# Antibody contacts on an archaeal DUF424 protein

The binder, an antibody Fv, covers a surface of strands, helices and loops on an archaeal DUF424 domain-containing protein, where aromatic and aliphatic side chains lie among charged ones. All structures and binding effects described here are computed predictions, not measurements.

Target sequence: MIAKIHEIDYRTILAVCDKEHLGKEFEEGEIFFKVSERFYKGKEVTKKELEELLQQADSINLFGNKCVEVALNQKLISEKNIILIKGIKHAQIYRV

Starting design: VH: EVQLVESGGGLVKPGGSLKLSCAASGFTFSKFNMSWVRQTPEKRLELVAHITDDGSIKYYPDTVKGRFTISRDNAKNTLYLQMSSLKSEDTAMYYCTRHLLFLDAFEYWGQGTTLTVSS VL: DIVMTQSHKFMSTSVGDRVSITCKASQDISFFLAWYQQRPGQSPKLLIYSADERYTGVPDRFTGSGSGTDFTFTISSVQAEDLAVYYCQQYYSRTATFGGGTKLEIK

In silico complex, binder last:
């Protein structure tokens, strides 16, 4: 999994994707989404490392079945918070 | 096809109140952050209010904070803007906008509804 | 508030010319910048996001560049339908702000 931290307007944004999705575009119906390298290309992280980052960030953007399952298992989101794009899970978490 | 249809604009006296509505269709409304953006007679674009997909967090510029309230009804696919203590500088075309996923750029814009605040 | 400045309110060009429109931020906004086109009588339309990413369906002649405080929007070969006002917008802050707009006129 790839994670990048953005320090924006006195808040932290954590962008996380599964490695295989980095740089790819997805379009399904009226949904357009690009896993842009500028936003997502950061450090490769383990499940444990991601679990720690998920607790610290003010906003979290997740794209990929692996990274979304980590947040589900930590009870940070529920199935209601997940949308599918081409069968791939994504979720947003806002704390601020 | 994504549609955003604003309504509720009109002529209001200074100090008055008005509520705008935006009917959304053609997409899963509850999954997208939404905003109201206005265009003044001088053609300046200004954010009025920003609301998260579940409605839990709202943002306002200082120019309208305390006077305007953004809200949404995800069961009815409708975005609202309650405006009070209206001033002449609130005169504008008001657009309903849908954000890009994860980004606060404005992907879809409605046709707008006009508010005129005049004595 | 983050002030977005477009130094030219008007620019004249001819069909086939290359034109560039500039936008300057009052502080570092990284790449969190969008460009919009508003044709006469129409609502704004997203062209560029993240400073240099073309929105889906936007023709290749439209490009964006820059980061930090200085941003440029370029039309590589202007066409008659490009008569419009072009706006930059920062979304570094939750309370987004726009540039004042640059009206592109075709000679």
């Amino acid at each position: 999994m790839i994670a990048k931290i953005h320090e924006i307007d006195y808040r932290t944004i954590l962008a996380v994707c599964d490695k295989e999705h980095l740089g790819k575009e997805f379009e399904e119906g009226e949904i357009f989404f690009k896993v842009s390298e500028r936003f997502y290309k950061g450090k490769e992280v383990t499940k444990k490392e991601l679990e720690e980052l998920l607790q610290q960030a003010d906003s979290i953007n997740l794209f990929g079945n692996k990274c979304v399952e980590v947040a589900l298992n930590q009870k940070l989101i529920s199935e209601k918070n997940i949308i599918l794009i081409k069968g791939i899970k994504h979720a947003q978490i806002y704390r601020v | 096809e994504v549609q955003l249809v604003e309504s509720g604009g009109g002529l209001v006296k200074p100090g008055g109140s008005l509520k705008l509505s935006c009917a959304a269709s053609g997409f899963t409304f509850s999954k997208f952050n939404m905003s109201w953006v206005r265009q003044t007679p001088e053609k300046r674009l200004e954010l009025v209010a920003h609301i998260t997909d579940d409605g839990s967090i709202k943002y306002y510029p200082d120019t309208v904070k305390g006077r305007f309230t953004i809200s949404r009804d995800n069961a009815k696919n409708t975005l609202y803007l309650q405006m009070s203590s209206l001033k002449s500088e609130d005169t504008a075309m008001y657009y309903c906008t849908r954000h890009l996923l994860f980004l606060d750029a404005f992907e879809y814009w409605g046709q707008g509804t006009t508010l005129t605040v005049s004595s | 508030d983050i002030v977005m400045t477009q130094s030219h309110k008007f620019m004249s060009t001819s069909v086939g010319d290359r034109v560039s429109i500039t936008c300057k931020a009052s502080q570092d906004i990284s790449f969190f910048l969008a460009w919009y086109q508003q044709r006469p009588g129409q609502s704004p339309k997203l062209l560029i996001y993240s400073a240099d990413e073309r929105y889906t369906g936007v023709p290749d002649r439209f490009t964006g560049s820059g980061s930090g405080t200085d941003f440029t929007f370029t039309i590589s070969s202007v066409q008659a339908e490009d008569l419009a006002v072009y706006y930059c917008q920062q979304y570094y802050s939750r309370t987004a702000t726009f540039g004042g707009g640059t009206k592109l006129e075709i000679k």

Numbering runs sequentially along each chain, without an antibody scheme. Binder residues are marked VH or VL, and unmarked numbered residues are the target's. Each trial is compared with the reference, the best design so far.

## The Glu30, Lys34 and Asp9 patches

In trial 1, serine in place of VH Tyr108 produces about the same predicted binding as the reference. This CDR-H3 tyrosine only grazes Glu30, so little seems lost when serine makes no lasting contact. The starting design remains the reference.

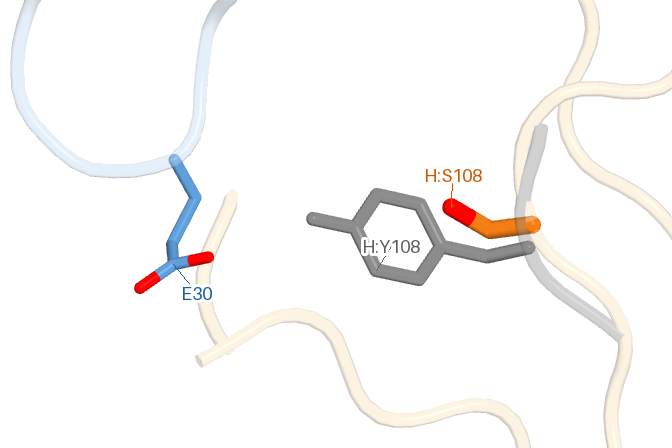
Serine (orange) in place of VH Tyr108 (gray), with target Glu30 (blue). Only one of the repeated predictions is pictured each time, with dashes for its possible hydrogen bonds; only those that persist from model to model count as bonds in the text.

In trial 2, with proline in place of VH Asn33 and aspartate in place of VL Glu53, modeling suggests that the binder gains affinity. Proline rests against Tyr94, where asparagine makes a hydrogen bond, and the shorter aspartate keeps the salt bridge to Lys34. VH Arg98 also trades a hydrogen bond to the Glu30 backbone for a salt bridge. Neither mutation can be credited alone, and both are carried forward.

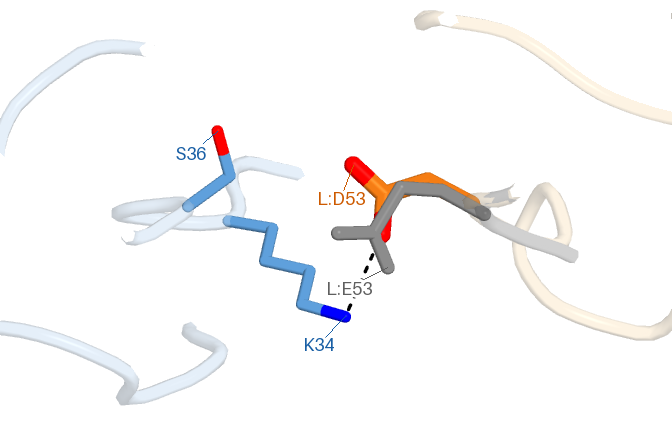
Aspartate in place of VL Glu53, with target Lys34 and Ser36.

Relative to the reference, trial 3, with lysine in place of VL Arg54 and leucine in place of VL Ser93, is predicted to bind worse. Neither arginine nor lysine steadily touches the target. Leucine cannot supply serine's hydrogen bond to Asp9, the likelier cost.

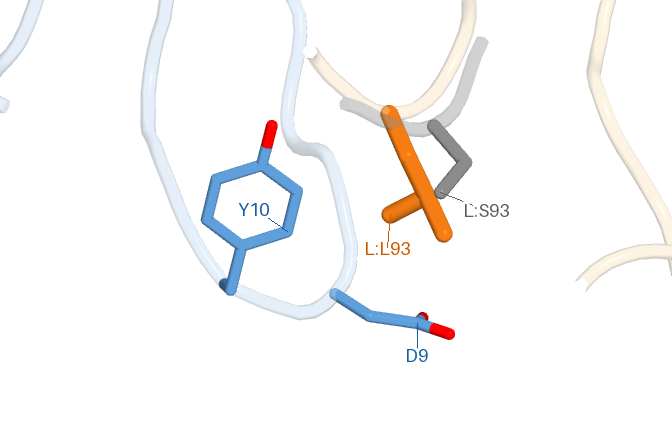
Leucine in place of VL Ser93, with target Asp9 and Tyr10.

## CDR-H3 and CDR-L2

In trial 4, lysine in place of VH Leu101 and phenylalanine in place of VL Thr56 produce far looser predicted binding. Lysine still lies against His90 but brings a charge into largely nonpolar surroundings. Phenylalanine keeps threonine's contacts with Glu27 and Phe32 but loses its hydrogen bond to Glu27. Either could be costly, and the salt bridge to Glu30 also disappears.

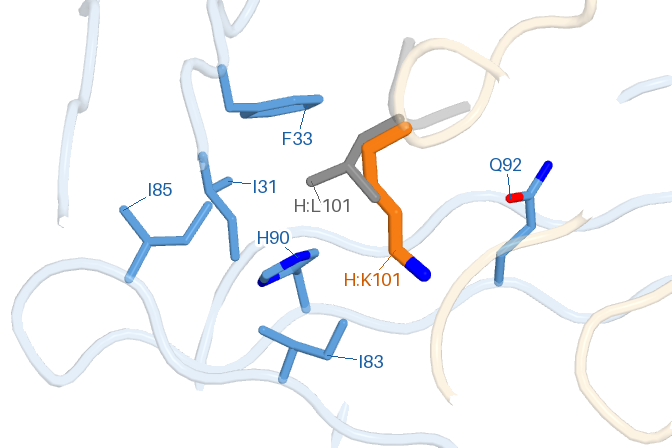
Lysine in place of VH Leu101, with target Phe33, Ile83 and His90.

In trial 5, with serine in place of VL Ala51 and isoleucine in place of VL Asp53, modeling suggests a large loss of affinity. Alanine only brushes Arg38, whereas aspartate pairs with Lys34. Losing that charge pair is a plausible cause, but the variant cannot be placed reliably on the target, so its contacts are unknown.

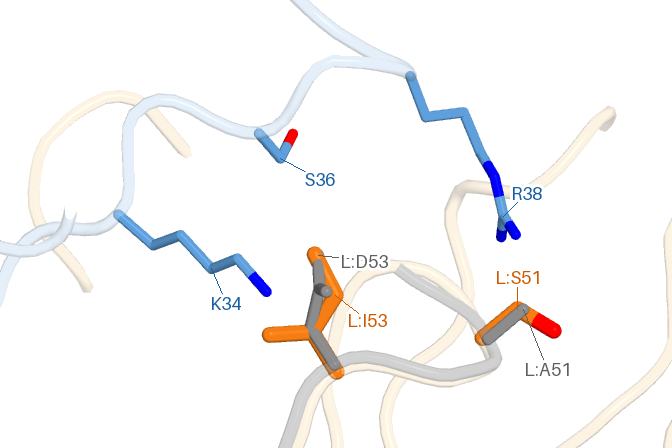
Isoleucine in place of VL Asp53 and serine in place of VL Ala51, with target Lys34 and Arg38.

Trial 6, with histidine in place of VL Asp53, is expected to bind far worse than the reference. Histidine still touches Lys34 and adds a hydrogen bond to Ser36, but the Lys34 salt bridge goes, as does the one from VH Arg98 to Glu30. This single mutation suggests that Lys34 needs a negative partner.

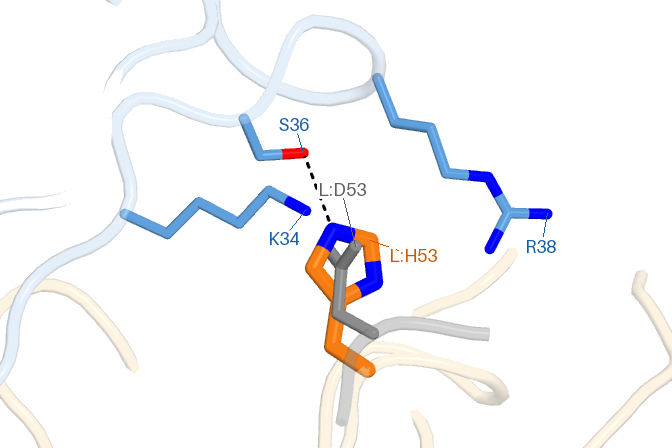
Histidine in place of VL Asp53, with target Lys34 and Ser36.

## The binder's aromatic contacts

In trial 7, lysine in place of VH Arg98 and serine in place of VL Tyr92 produce looser computed binding. Lysine keeps the charge yet fails to hold Glu30, perhaps for want of arginine's reach. Serine retains the Ile8 contact and a backbone hydrogen bond to Arg11, but no longer meets Asp9.

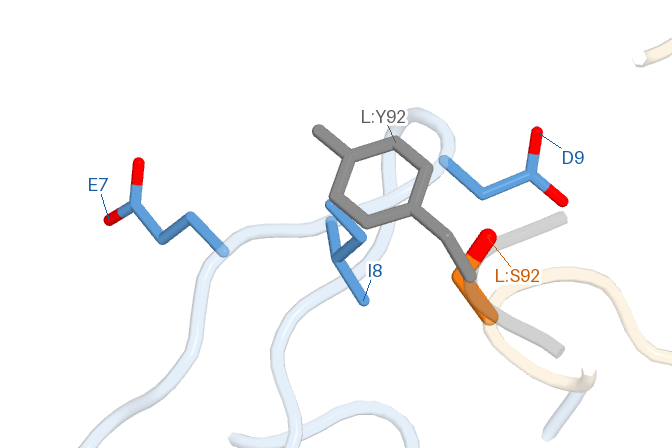
Serine in place of VL Tyr92, with target Ile8 and Asp9.

In trial 8, with proline in place of VH Phe102, the modeled binder gains affinity. Phenylalanine touches Phe33, Tyr40, Asn61, Leu62 and the stretch from His90 to Gln92. Proline covers less, lying against Phe33, Phe39 and Asn61, while its backbone forms a hydrogen bond to Gln92. Its constrained ring may hold CDR-H3 in a shape that suits this site. This design becomes the reference.

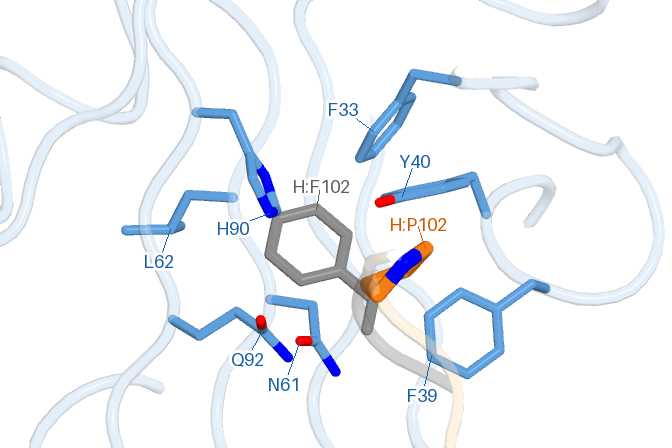
Proline in place of VH Phe102, with target Phe33, Phe39, Asn61 and Gln92.

Against that reference, trial 9, with tryptophan in place of VL Phe31 and glutamine in place of VL Tyr49, is predicted to bind far worse. The phenylalanine sits against His6, Arg38 and Phe39, and the framework tyrosine against Phe32 and Lys34. No trustworthy bound arrangement emerges for the variant, so contacts cannot assign the blame.

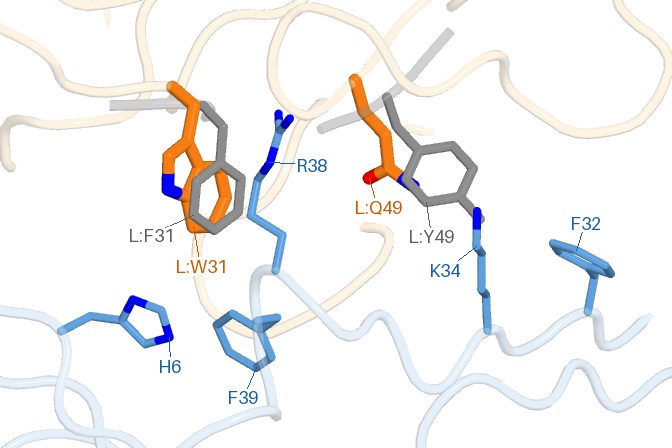
Tryptophan in place of VL Phe31 and glutamine in place of VL Tyr49, with target Phe32, Arg38 and Phe39.

In trial 10, isoleucine in place of VL Phe31 and leucine in place of VL Tyr92 produce much looser predicted binding. Isoleucine keeps Arg38 but loses His6 and Phe39. Leucine keeps Ile8 but gives up both packing and a hydrogen bond with Asp9, which VL Ser93 also releases. Aromatic rings may span this surface better than branched side chains.

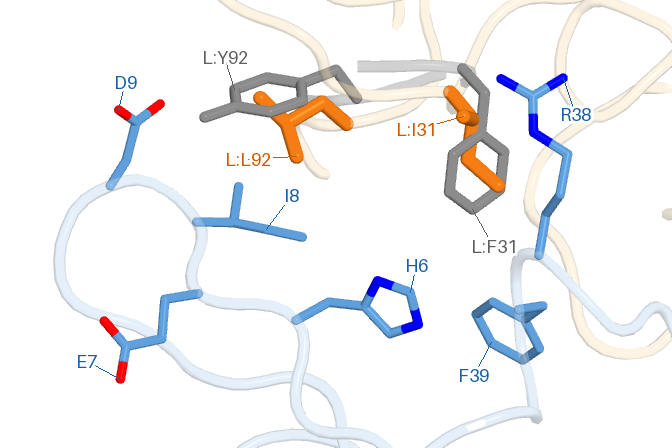
Leucine in place of VL Tyr92 and isoleucine in place of VL Phe31, with target His6, Asp9 and Phe39.

## The VH loops and the VL contacts at Arg38 and Asp9

In trial 11, with leucine in place of both VH Asp54 and VH Ile57, modeling suggests a gain in affinity. The aspartate has no steady partner, whereas VH Leu54 leans on Lys80. VH Leu57 preserves the contacts with Tyr94 and Val96. Elsewhere, VH Lys31 picks up Ile82 and the Glu79 backbone, and VH Leu101 reaches Ile83. Broader coverage may explain the pair's gain, and both mutations enter the reference.

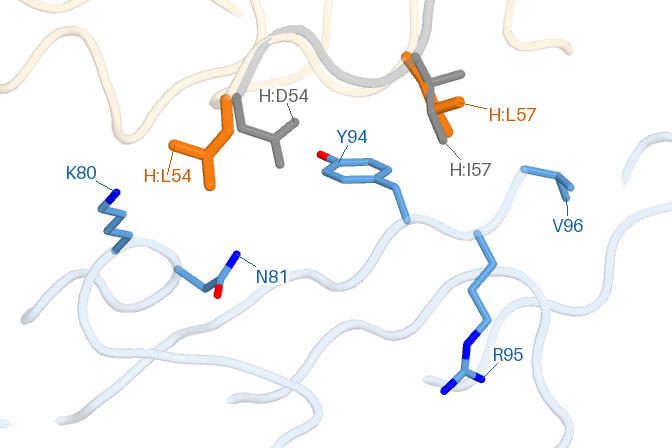
Leucines in place of VH Asp54 and VH Ile57, with target Lys80, Tyr94 and Val96.

Trial 12, with arginine in place of VH Pro102 and glutamate in place of VL Asp52, is expected to bind far worse than the reference. Arginine keeps proline's neighbors and adds Tyr40, and glutamate still pairs with Arg38, so the contacts do not explain the drop. A charge among aromatic rings, or a more flexible loop, may be responsible.

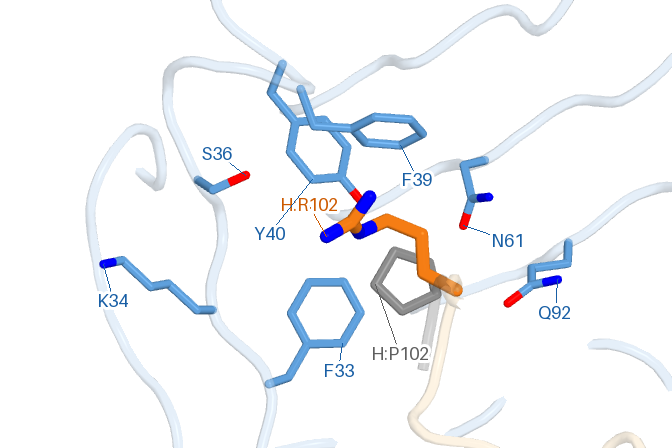
Arginine in place of VH Pro102, with target Phe33, Phe39 and Tyr40.

In trial 13, asparagine in place of VH Phe32 and leucine in place of VL Asp52 produce looser modeled binding. Asparagine abandons the ring's nonpolar contacts with Ile31 and Ile83. Leucine touches Arg38 but cannot form aspartate's salt bridge. VH Lys31 also loses hydrogen bonds to the target backbone, and any of these losses could contribute.

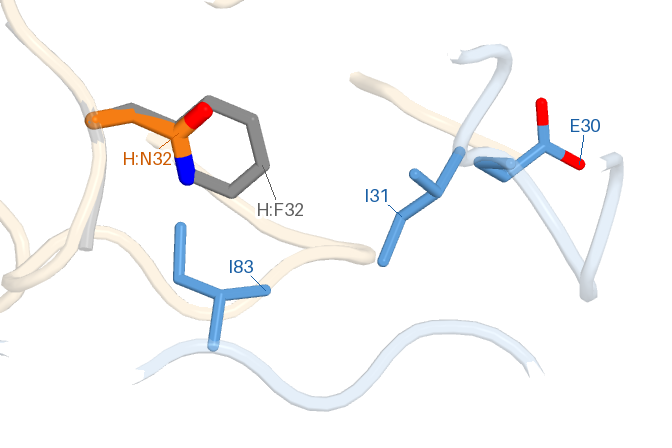
Asparagine in place of VH Phe32, with target Ile31 and Ile83.

In trial 14, with isoleucine in place of VH Leu57 and phenylalanine in place of VH Pro102, predicted affinity falls sharply. Both restore starting residues. Isoleucine keeps Tyr94 but shifts from Val96 to Arg95, while phenylalanine trades Phe39 for Tyr40, His90 and Gln92. VH Lys31 and VH Phe32 also lose contacts. The result fits trial 8's preference for proline, though isoleucine may share the cost.

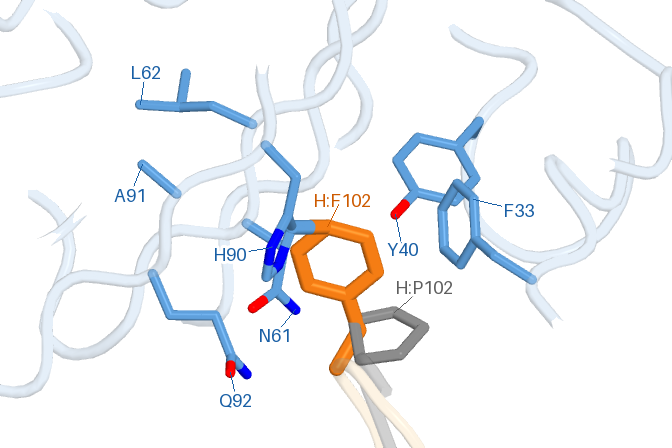
Phenylalanine in place of VH Pro102, with target Phe33, Tyr40 and His90.

Relative to the reference, trial 15, with tyrosine in place of VH Arg98 and glycine in place of VL Ser93, is predicted to bind far worse. Tyrosine loses the salt bridge to Glu30, and glycine merely skims Asp9 and Tyr10, without serine's hydrogen bond. As in trials 3 and 7, leaving these acidic residues without their partners appears costly.

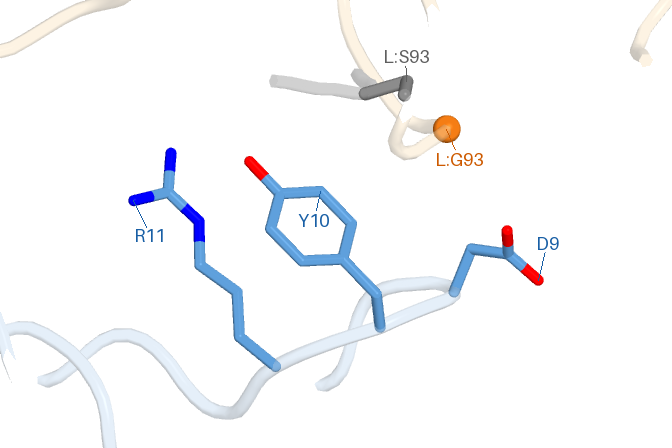
Glycine in place of VL Ser93, with target Asp9 and Tyr10.

In trial 16, with tryptophan in place of VL Phe31, modeling suggests that the binder roughly retains its affinity. The larger ring loses His6 but still covers Arg38 and Phe39. This points toward glutamine in place of VL Tyr49 as the problem in trial 9, although the backgrounds differ. The mutation is not kept.

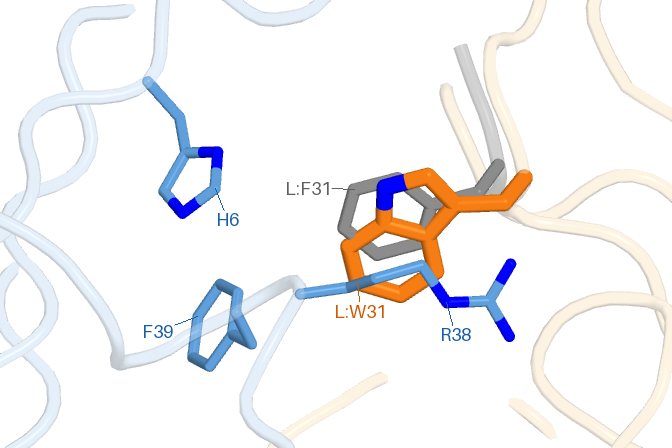
Tryptophan in place of VL Phe31, with target His6, Arg38 and Phe39.

## The whole interface

The best design comes from trial 11 and is predicted to bind far better than the start, with a confidently modeled interface. It carries VH Pro33, VH Leu54, VH Leu57, VH Pro102 and VL Asp53.

Final design: VH: EVQLVESGGGLVKPGGSLKLSCAASGFTFSKFPMSWVRQTPEKRLELVAHITDLGSLKYYPDTVKGRFTISRDNAKNTLYLQMSSLKSEDTAMYYCTRHLLPLDAFEYWGQGTTLTVSS VL: DIVMTQSHKFMSTSVGDRVSITCKASQDISFFLAWYQQRPGQSPKLLIYSADDRYTGVPDRFTGSGSGTDFTFTISSVQAEDLAVYYCQQYYSRTATFGGGTKLEIK

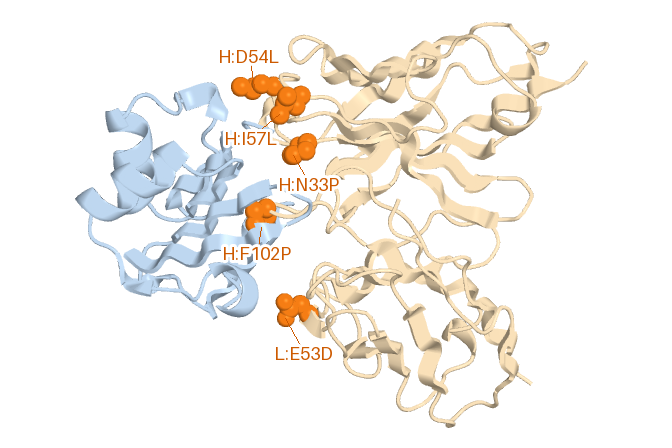
The final complex, with the target pale blue, the binder pale orange and side chains that differ from the start as orange spheres.

The predictions favor nonpolar VH Leu101 and VH Pro102 against the patch around Phe33, and that proline is the only gain isolated by a single mutation. They also favor nonpolar contacts from VH Phe32, VH Leu54 and VH Leu57, and aromatic rings at VL positions 31, 49 and 92, with phenylalanine or tryptophan serving at 31.

The favored polar pairings are VH Arg98 with Glu30, VL Ser93 with Asp9, and acidic VL positions 52 and 53 with Arg38 and Lys34. Most of these preferences rest on paired mutations. Within that limit, the predictions argue against positive charge at VH 101 or 102, stripping the VL rings, and breaking salt bridges. Extra contacts from a larger side chain do not by themselves improve predicted binding.